Substitutions in an antibody Fv against a bacterial DUF2132 protein

The starting design was an antibody Fv, a pair of heavy-chain and light-chain variable domains, modelled against a bacterial DUF2132 domain-containing protein. All structures and outcomes here were computed predictions, not laboratory measurements.

Target sequence: MSSNDPLHGVTLKMMLEELHQSLGWDGLSARININCFKSNPSIKSSLTFLRRTPWAREKVEYLYLKSKGVKTKQSKSTSHSTKVDPWAKAKQAITK

Starting design: VH: QVQLQQWGAGLLKPSETLSLTCAVYGGSFSDNFWSWIRQPPGKGLEWIGEIYEDGTINYNPSLKSRVTMSVDTSKNQFSLKVSSVTAADTAVYFCARAREGKTSLDVWGKGTTVTVSS VL: QSVLTQPPSASGTPGQRVSISCSGSSSNIGDDDVWWYQQLPGTAPKLLIFDNNKRPSGVPDRFSGSKSGTSASLAISGLRSEDEADYYCAAWDDSLTATVFGTGTKVTVL

Predicted complex (target, then binder):
Amino acid sequence: MSSNDPLHGVTLKMMLEELHQSLGWDGLSARININCFKSNPSIKSSLTFLRRTPWAREKVEYLYLKSKGVKTKQSKSTSHSTKVDPWAKAKQAITK
Amino acid sequence: QVQLQQWGAGLLKPSETLSLTCAVYGGSFSDNFWSWIRQPPGKGLEWIGEIYEDGTINYNPSLKSRVTMSVDTSKNQFSLKVSSVTAADTAVYFCARAREGKTSLDVWGKGTTVTVSS
Amino acid sequence: QSVLTQPPSASGTPGQRVSISCSGSSSNIGDDDVWWYQQLPGTAPKLLIFDNNKRPSGVPDRFSGSKSGTSASLAISGLRSEDEADYYCAAWDDSLTATVFGTGTKVTVL
């Protein structure tokens, strides 16, 4: 496998464990707004959600790469607008 | 205690669109994946897909081109559409719940029998 | 297509132990929890085992689950006539980004 991928050899579990060690669940939830980081959080329940939710996994990967000083394409000018989930407005309305 | 009630048209002609709805009672609509599963007569269970409250969807790859799911959070309902049906889509269709941190489907609707005439 | 394989049938007499295997791969059972369903004739499936070996409230302790490598097993001890049903294993498959069900096993009580 190519070693040019900055995530080569890094599992989602490894990324999450490192981010949790450095930020805690509070720090994670402040940076990534998903319920699994807020309500009874655990590595196992969070991995279960992230494996099923590509947009959330991408945010964790982005945060992990940022923590390692690696530039990502998602940090381009409006990083949150190019991957907008078509249901994002409905989720915001529920929380209001 | 969460309960699921499901409804939709039970008899279709080939090429029509199957449309089913499932309503959630007695519990939170939030923080759950909502799934559809089907079972052809005398056969096993086939997962169709799941939808999360934010609109995230995972489809069975073999059905993805013909399936659409949606949520209506104001009514605590989620829906399934299967386009261009054939006799192979004849099955009992179930809605079901998985809690956000679990993959297991722990609450099921009673099923809706869908027959596509040949 | 099912990616989890089960024997098509299993049988026993009342009081016996029946085991049902479920064979998967590294992309599903190898990395993810297994759960099991009981389906009585004409009814929706009922969650019987989750997280490989845990029972929901109301499921008798004569039902047990286990997992080793890419395979899982459901055991029914003290077999009773009401256990006559179809049984399905299930797991999340990371490569398909999907839930996959086993092929199903019909348990007959002789």
């Amino acid at each position: 496998m190519s070693s040019n991928d900055p995530l080569h050899g890094v599992t989602l579990k490894m990324m999450l464990e490192e981010l949790h060690q450095s930020l805690g669940w509070d720090g994670l939830s402040a940076r990534i707004n998903i319920n699994c980081f807020k309500s009874n959080p655990s590595i196992k329940s969070s991995l279960t959600f992230l494996r099923r939710t590509p947009w959330a996994r991408e945010k964790v990967e982005y945060l992990y790469l940022k923590s390692k000083g690696v530039k990502t394409k998602q940090s381009k000018s409006t990083s949150h607008s190019t991957k907008v989930d078509p249901w994002a407005k409905a989720k915001q309305a529920i929380t209001k | 205690q969460v309960q699921l009630q499901q409804w939709g048209a039970g008899l279709l002609k080939p090429s029509e669109t199957l449309s089913l709805t499932c309503a959630v009672y007695g519990g939170s609509f939030s923080d759950n994946f909502w799934s559809w599963i089907r079972q052809p007569p005398g056969k096993g269970l086939e997962w169709i897909g799941e939808i999360y409250e934010d609109g995230t969807i995972n489809y069975n790859p073999s059905l993805k081109s013909r399936v659409t799911m949606s949520v209506d959070t104001s009514k605590n309902q989620f829906s399934l559409k299967v386009s261009s049906v054939t006799a192979a889509d004849t099955a009992v269709y179930f809605c079901a719940r998985a809690r956000e941190g679990k993959t297991s489907l722990d609450v099921w609707g009673k099923g809706t029998t869908v027959t596509v005439s040949s | 297509q099912s990616v989890l394989t089960q024997p098509p049938s299993a049988s026993g007499t009342p009081g016996q132990r029946v085991s049902i295997s479920c064979s998967g791969s590294s992309s599903n059972i190898g990395d993810d929890d297994v759960w099991w369903y009981q389906q009585l004739p004409g009814t929706a499936p009922k969650l019987l085992i989750f997280d490989n070996n845990k029972r929901p409230s109301g499921v008798p302790d004569r039902f047990s689950g286990s997992k080793s490598g890419t395979s899982a097993s459901l055991a029914i001890s003290g077999l009773r006539s009401e256990d006559e049903a179809d049984y399905y294993c299930a797991a999340w498959d990371d490569s398909l980004t999907a839930t996959v069900f086993g092929t199903g096993t019909k348990v007959t009580v002789l």

Residues are numbered sequentially along each chain, not by an antibody convention.

The Fv sat on a largely helical patch of the target. Target R52 formed a salt bridge with heavy-chain E50 and lay against heavy-chain F33, heavy-chain T103 and light-chain W92. The heavy-chain binding loops (CDRs) also reached target N35, C36, F49 and W55, while light-chain aspartates paired with target K44 and R51.

1. Heavy-chain E100Q removed the charge from a CDR-H3 glutamate that lay against target F49 and hydrogen-bonded to the backbone of target C36. Compared with the starting design, its predicted binding was judged equivalent, and it was not kept. The pose shifted, and Q100 retained only the F49 contact, suggesting that neither the charge nor that hydrogen bond was essential.

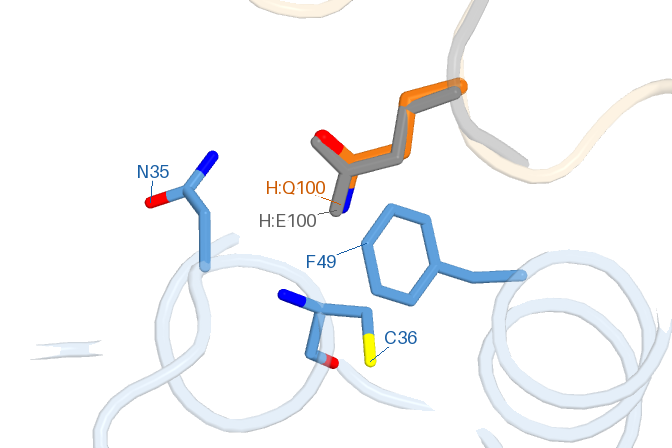
Heavy-chain E100Q, with the old side chain in gray, the new one in orange, and target N35, C36 and F49 in blue. In every panel, a dashed line is a polar contact in that particular model; only those that persist from model to model count as bonds in the text.

2. Heavy-chain N58Y put an aromatic ring in CDR-H2, where asparagine had hydrogen-bonded to the backbone of target R52. The verdict on modelled binding was that it worsened greatly. The variant could not be placed reliably on the target. Tyrosine was probably too large to reproduce the short amide's approach to the backbone.

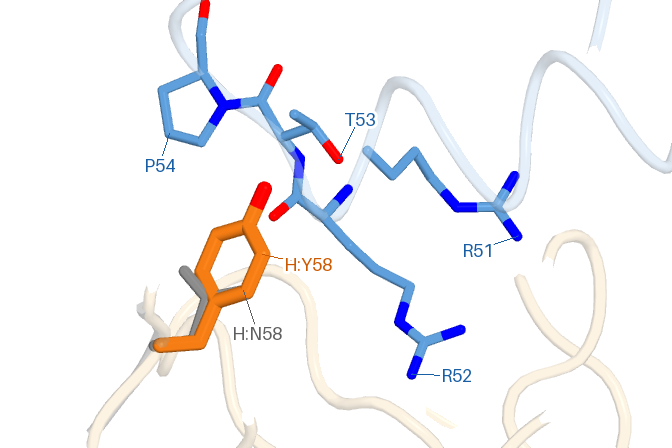
Heavy-chain N58Y, laid onto the earlier design's pose, with target R51, R52, T53 and P54.

3. Heavy-chain F33H changed the CDR-H1 phenylalanine that rested against target F49 and R52. With histidine introduced, the prediction was severe impairment of binding. No dependable pose emerged, but a smaller, more polar ring may have been a poor partner for both the target's phenyl ring and its arginine.

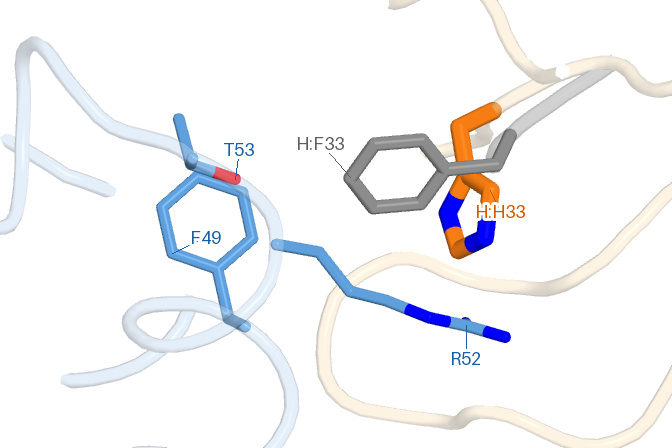
Heavy-chain F33H with target F49, R52 and T53.

4. Heavy-chain E50Y replaced the CDR-H2 glutamate that formed the salt bridge with target R52. This variant was expected to bind far more weakly than the best design so far. Its placement was uncertain, though a neutral ring could not have supplied the lost charge pairing, which was the likely cost.

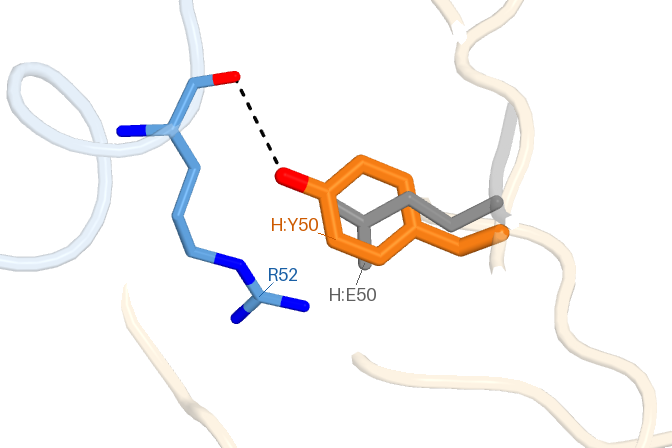
Heavy-chain E50Y with target R52.

5. Heavy-chain G55F added a large side chain at a CDR-H2 glycine with no consistent target contact. The variant was predicted to be a much worse binder than the best design so far. It had no reliable pose, and no lost glycine contact explained the result. The loop may have needed glycine's flexibility or small size to present heavy-chain D54 and T56 to target W55.

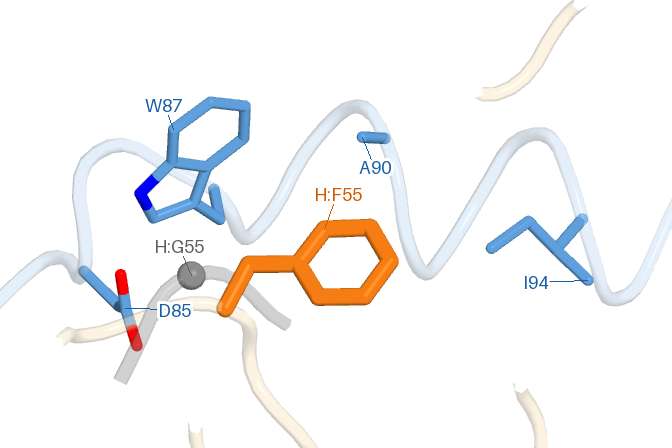
Heavy-chain G55F, laid onto the earlier design's pose, with target D85, W87, A90 and I94.

6. Heavy-chain E50W exchanged the acidic partner of target R52 for tryptophan. The substitution sharply weakened predicted affinity, and the complex could not be modelled with confidence. As with tyrosine, charge was lost and bulk was added, so either could have been responsible.

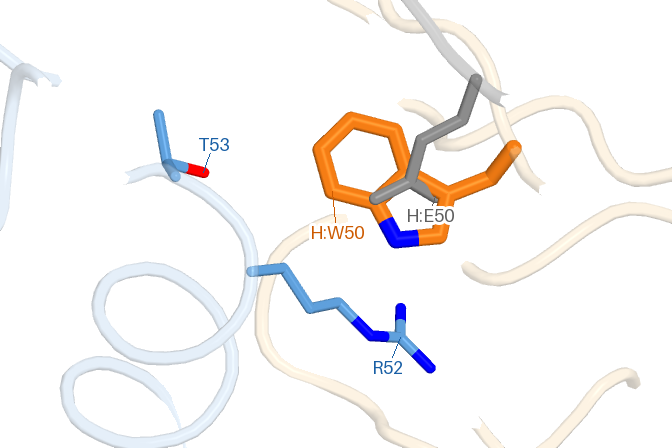
Heavy-chain E50W with target R52 and T53.

7. Heavy-chain G101R placed arginine at a CDR-H3 glycine that only grazed target S45 and T48. Against the best design so far, its computed binding was judged about equal, so the starting design remained. R101 met target C36, S39 and S45 and hydrogen-bonded to the S39 backbone. These gains may have been offset elsewhere, since heavy-chain D31 stopped packing against target N35 and heavy-chain E100 lost its bond to target C36.

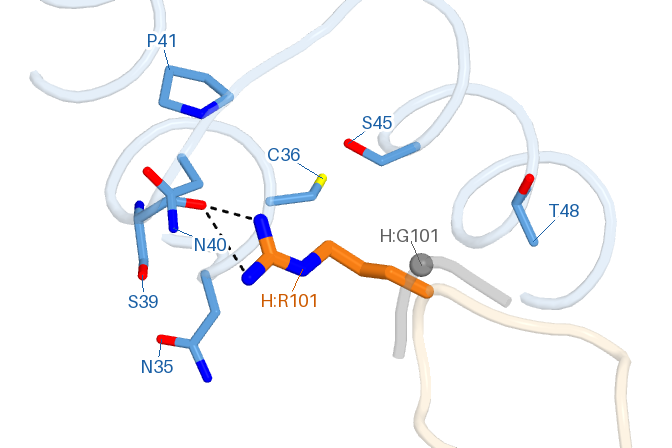
Heavy-chain G101R with target residues including N35, C36, S39, S45 and T48.

8. Heavy-chain T103F enlarged a CDR-H3 residue that lay against target R52. The verdict on predicted binding was that it improved, and the substitution was carried forward. F103 touched target T48 and R51 as well as R52. Its broad ring probably covered more of the helix, where the arginines' long side chains offered packing surface as well as charge.

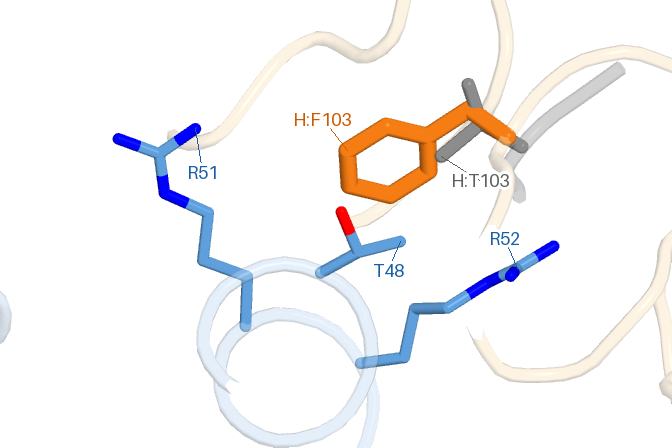
Heavy-chain T103F with target T48, R51 and R52.

9. Heavy-chain D31N neutralized a CDR-H1 aspartate that both touched and hydrogen-bonded to target N35. With asparagine introduced, the prediction was an improvement in binding, and it was kept alongside T103F. N31 still lay against N35 but lacked the hydrogen bond, so the contacts did not explain the gain. A neutral amide may have been easier to shield from water than a charged group.

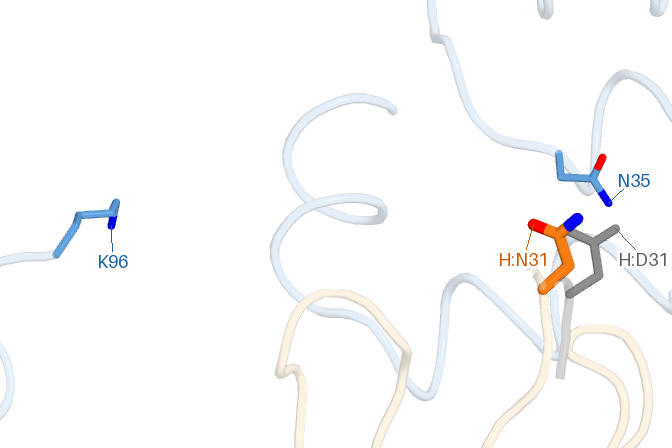
Heavy-chain D31N with target N35 and K96.

10. Heavy-chain R99K conserved the positive charge of a CDR-H3 residue that only brushed target R52. The variant was expected to bind much more weakly than the best design so far. K99 made no consistent target contact, and the pose shifted. Heavy-chain E100 left target F49, heavy-chain K102 lost its backbone hydrogen bond to target R52, and heavy-chain F103 traded target R51 for F49. The arginine had probably supported the loop's shape.

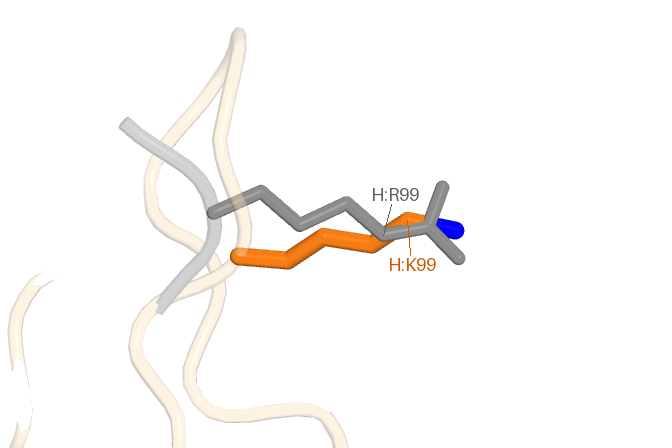
Heavy-chain R99K, with the old binder laid onto the new pose and no target residue near enough to draw.

11. Light-chain D33W replaced a CDR-L1 aspartate that formed a salt bridge with target K44. The variant was predicted to be about as good a binder as the best design so far, and was not adopted. W33 rested against K44, so contact between the ring and the lysine may have compensated for the lost charge pair.

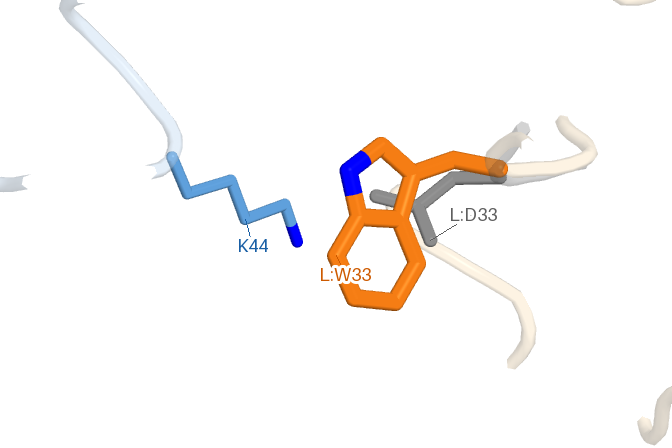
Light-chain D33W with target K44.

12. Heavy-chain A98Q lengthened a CDR-H3 alanine that had only marginal contact with target R52. The substitution greatly weakened modelled affinity. Q98 did form a hydrogen bond to R52, but fitting a long side chain into this crowded spot probably cost more than the bond returned.

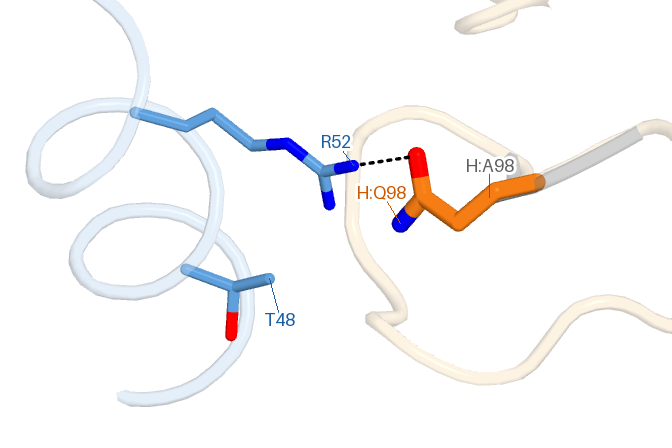
Heavy-chain A98Q, with the old binder laid onto the new pose, beside target T48 and R52.

13. Heavy-chain N58W put tryptophan in place of the asparagine bonded to the backbone of target R52. Set against the best design so far, its predicted binding was judged far worse. No trustworthy pose was found. Together with the tyrosine variant, this suggested that large rings could not stand in for a compact hydrogen-bonding group here.

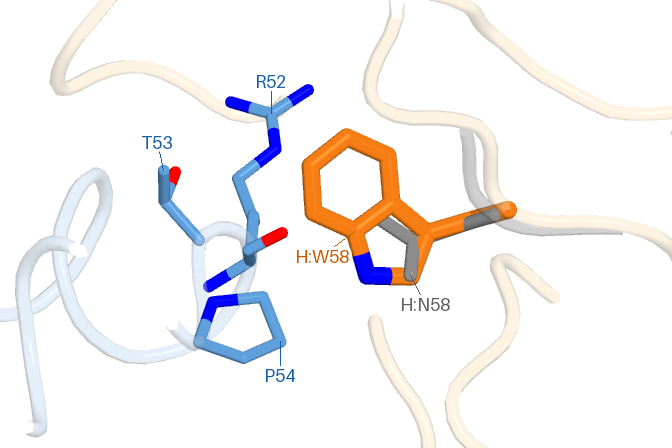
Heavy-chain N58W, laid onto the earlier design's pose, with target R52, T53 and P54.

14. Heavy-chain F103Y added a hydroxyl to the ring covering target T48, R51 and R52. The verdict on computed binding was that it held steady, and phenylalanine stayed. Y103 kept T48 and R52 but lost R51, which also lost its salt bridge with light-chain D94. Ring packing on T48 and R52 may therefore have mattered more than those R51 contacts.

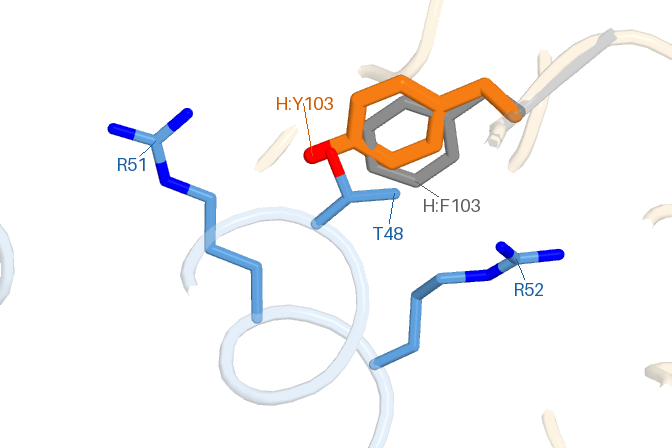
Heavy-chain F103Y with target T48, R51 and R52.

15. Heavy-chain A98S added a hydroxyl to the alanine that just reached target R52. With serine introduced, the prediction was improved binding, and the substitution joined T103F and D31N. S98 hydrogen-bonded to R52. Because glutamine had also done so, serine's advantage probably lay in making the bond with little added bulk.

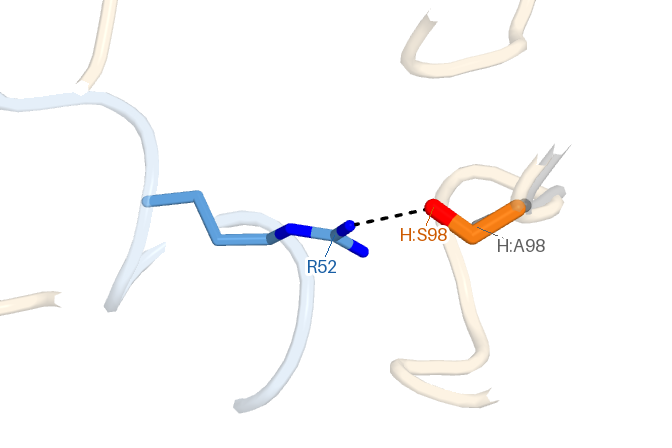
Heavy-chain A98S with target R52.

16. Heavy-chain E100Y replaced a glutamate that by then hydrogen-bonded to target N35 and lay against N35 and F49. The variant was expected to bind more weakly than the best design so far, and was set aside. Y100 kept those contacts, touched target C36 and bonded to the backbone of target S39, so the contacts did not explain the decline. Since neutral glutamine had been tolerated earlier, ring size was a likelier cause than lost charge.

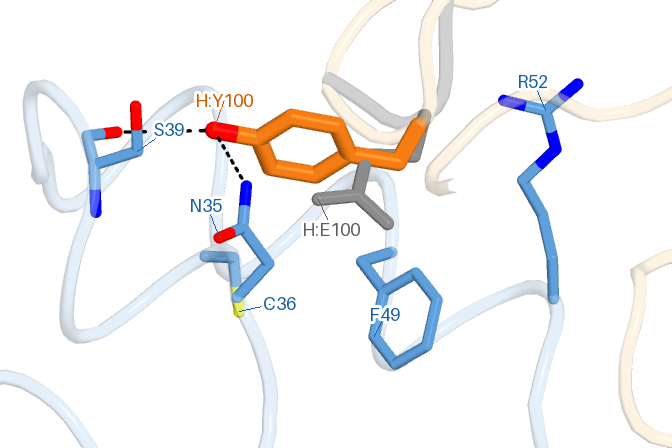
Heavy-chain E100Y with target N35, C36, S39, F49 and R52.

The best design overall carried heavy-chain D31N+A98S+T103F and was predicted to bind far better than the starting design, with a confidently modelled interface.

Final design: VH: QVQLQQWGAGLLKPSETLSLTCAVYGGSFSNNFWSWIRQPPGKGLEWIGEIYEDGTINYNPSLKSRVTMSVDTSKNQFSLKVSSVTAADTAVYFCARSREGKFSLDVWGKGTTVTVSS VL: QSVLTQPPSASGTPGQRVSISCSGSSSNIGDDDVWWYQQLPGTAPKLLIFDNNKRPSGVPDRFSGSKSGTSASLAISGLRSEDEADYYCAAWDDSLTATVFGTGTKVTVL

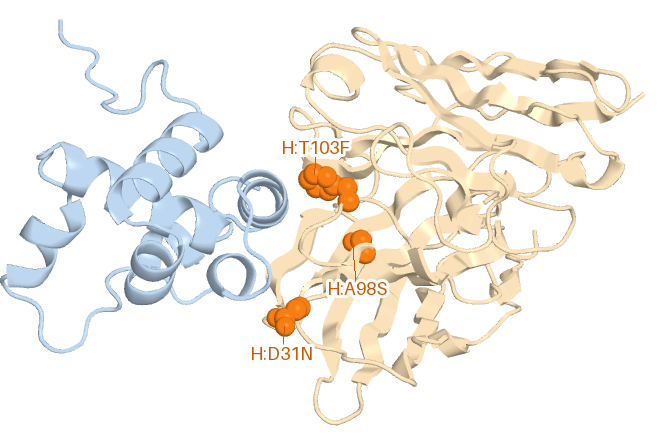
The whole final complex, with the target in pale blue, the binder in pale orange and the side chains of heavy-chain D31N+A98S+T103F as orange spheres.

Taken together, the predictions favored a binder that closely surrounded target R52. On the heavy chain, this meant an acid at 50, phenylalanine at 33, a compact amide at 58, a small hydroxyl-bearing side chain at 98 and an aromatic ring at 103, with light-chain W92 alongside. Near target N35, they favored neutral asparagine over aspartate at heavy-chain 31. Light-chain aspartates complemented target R51 and K44, although tryptophan served about as well at light-chain 33. Heavy-chain Y52, D54 and T56 maintained contacts with target F49 or W55 but were never varied.

The predictions argued against large rings at heavy-chain 50, 55, 58 and 100, histidine at heavy-chain 33 and glutamine at heavy-chain 98. They also favored preserving heavy-chain G55 and R99, which made little direct contact but may have shaped their loops. Added contacts alone did not ensure better predicted binding; side chains apparently also had to fit the available space without disturbing their neighbors.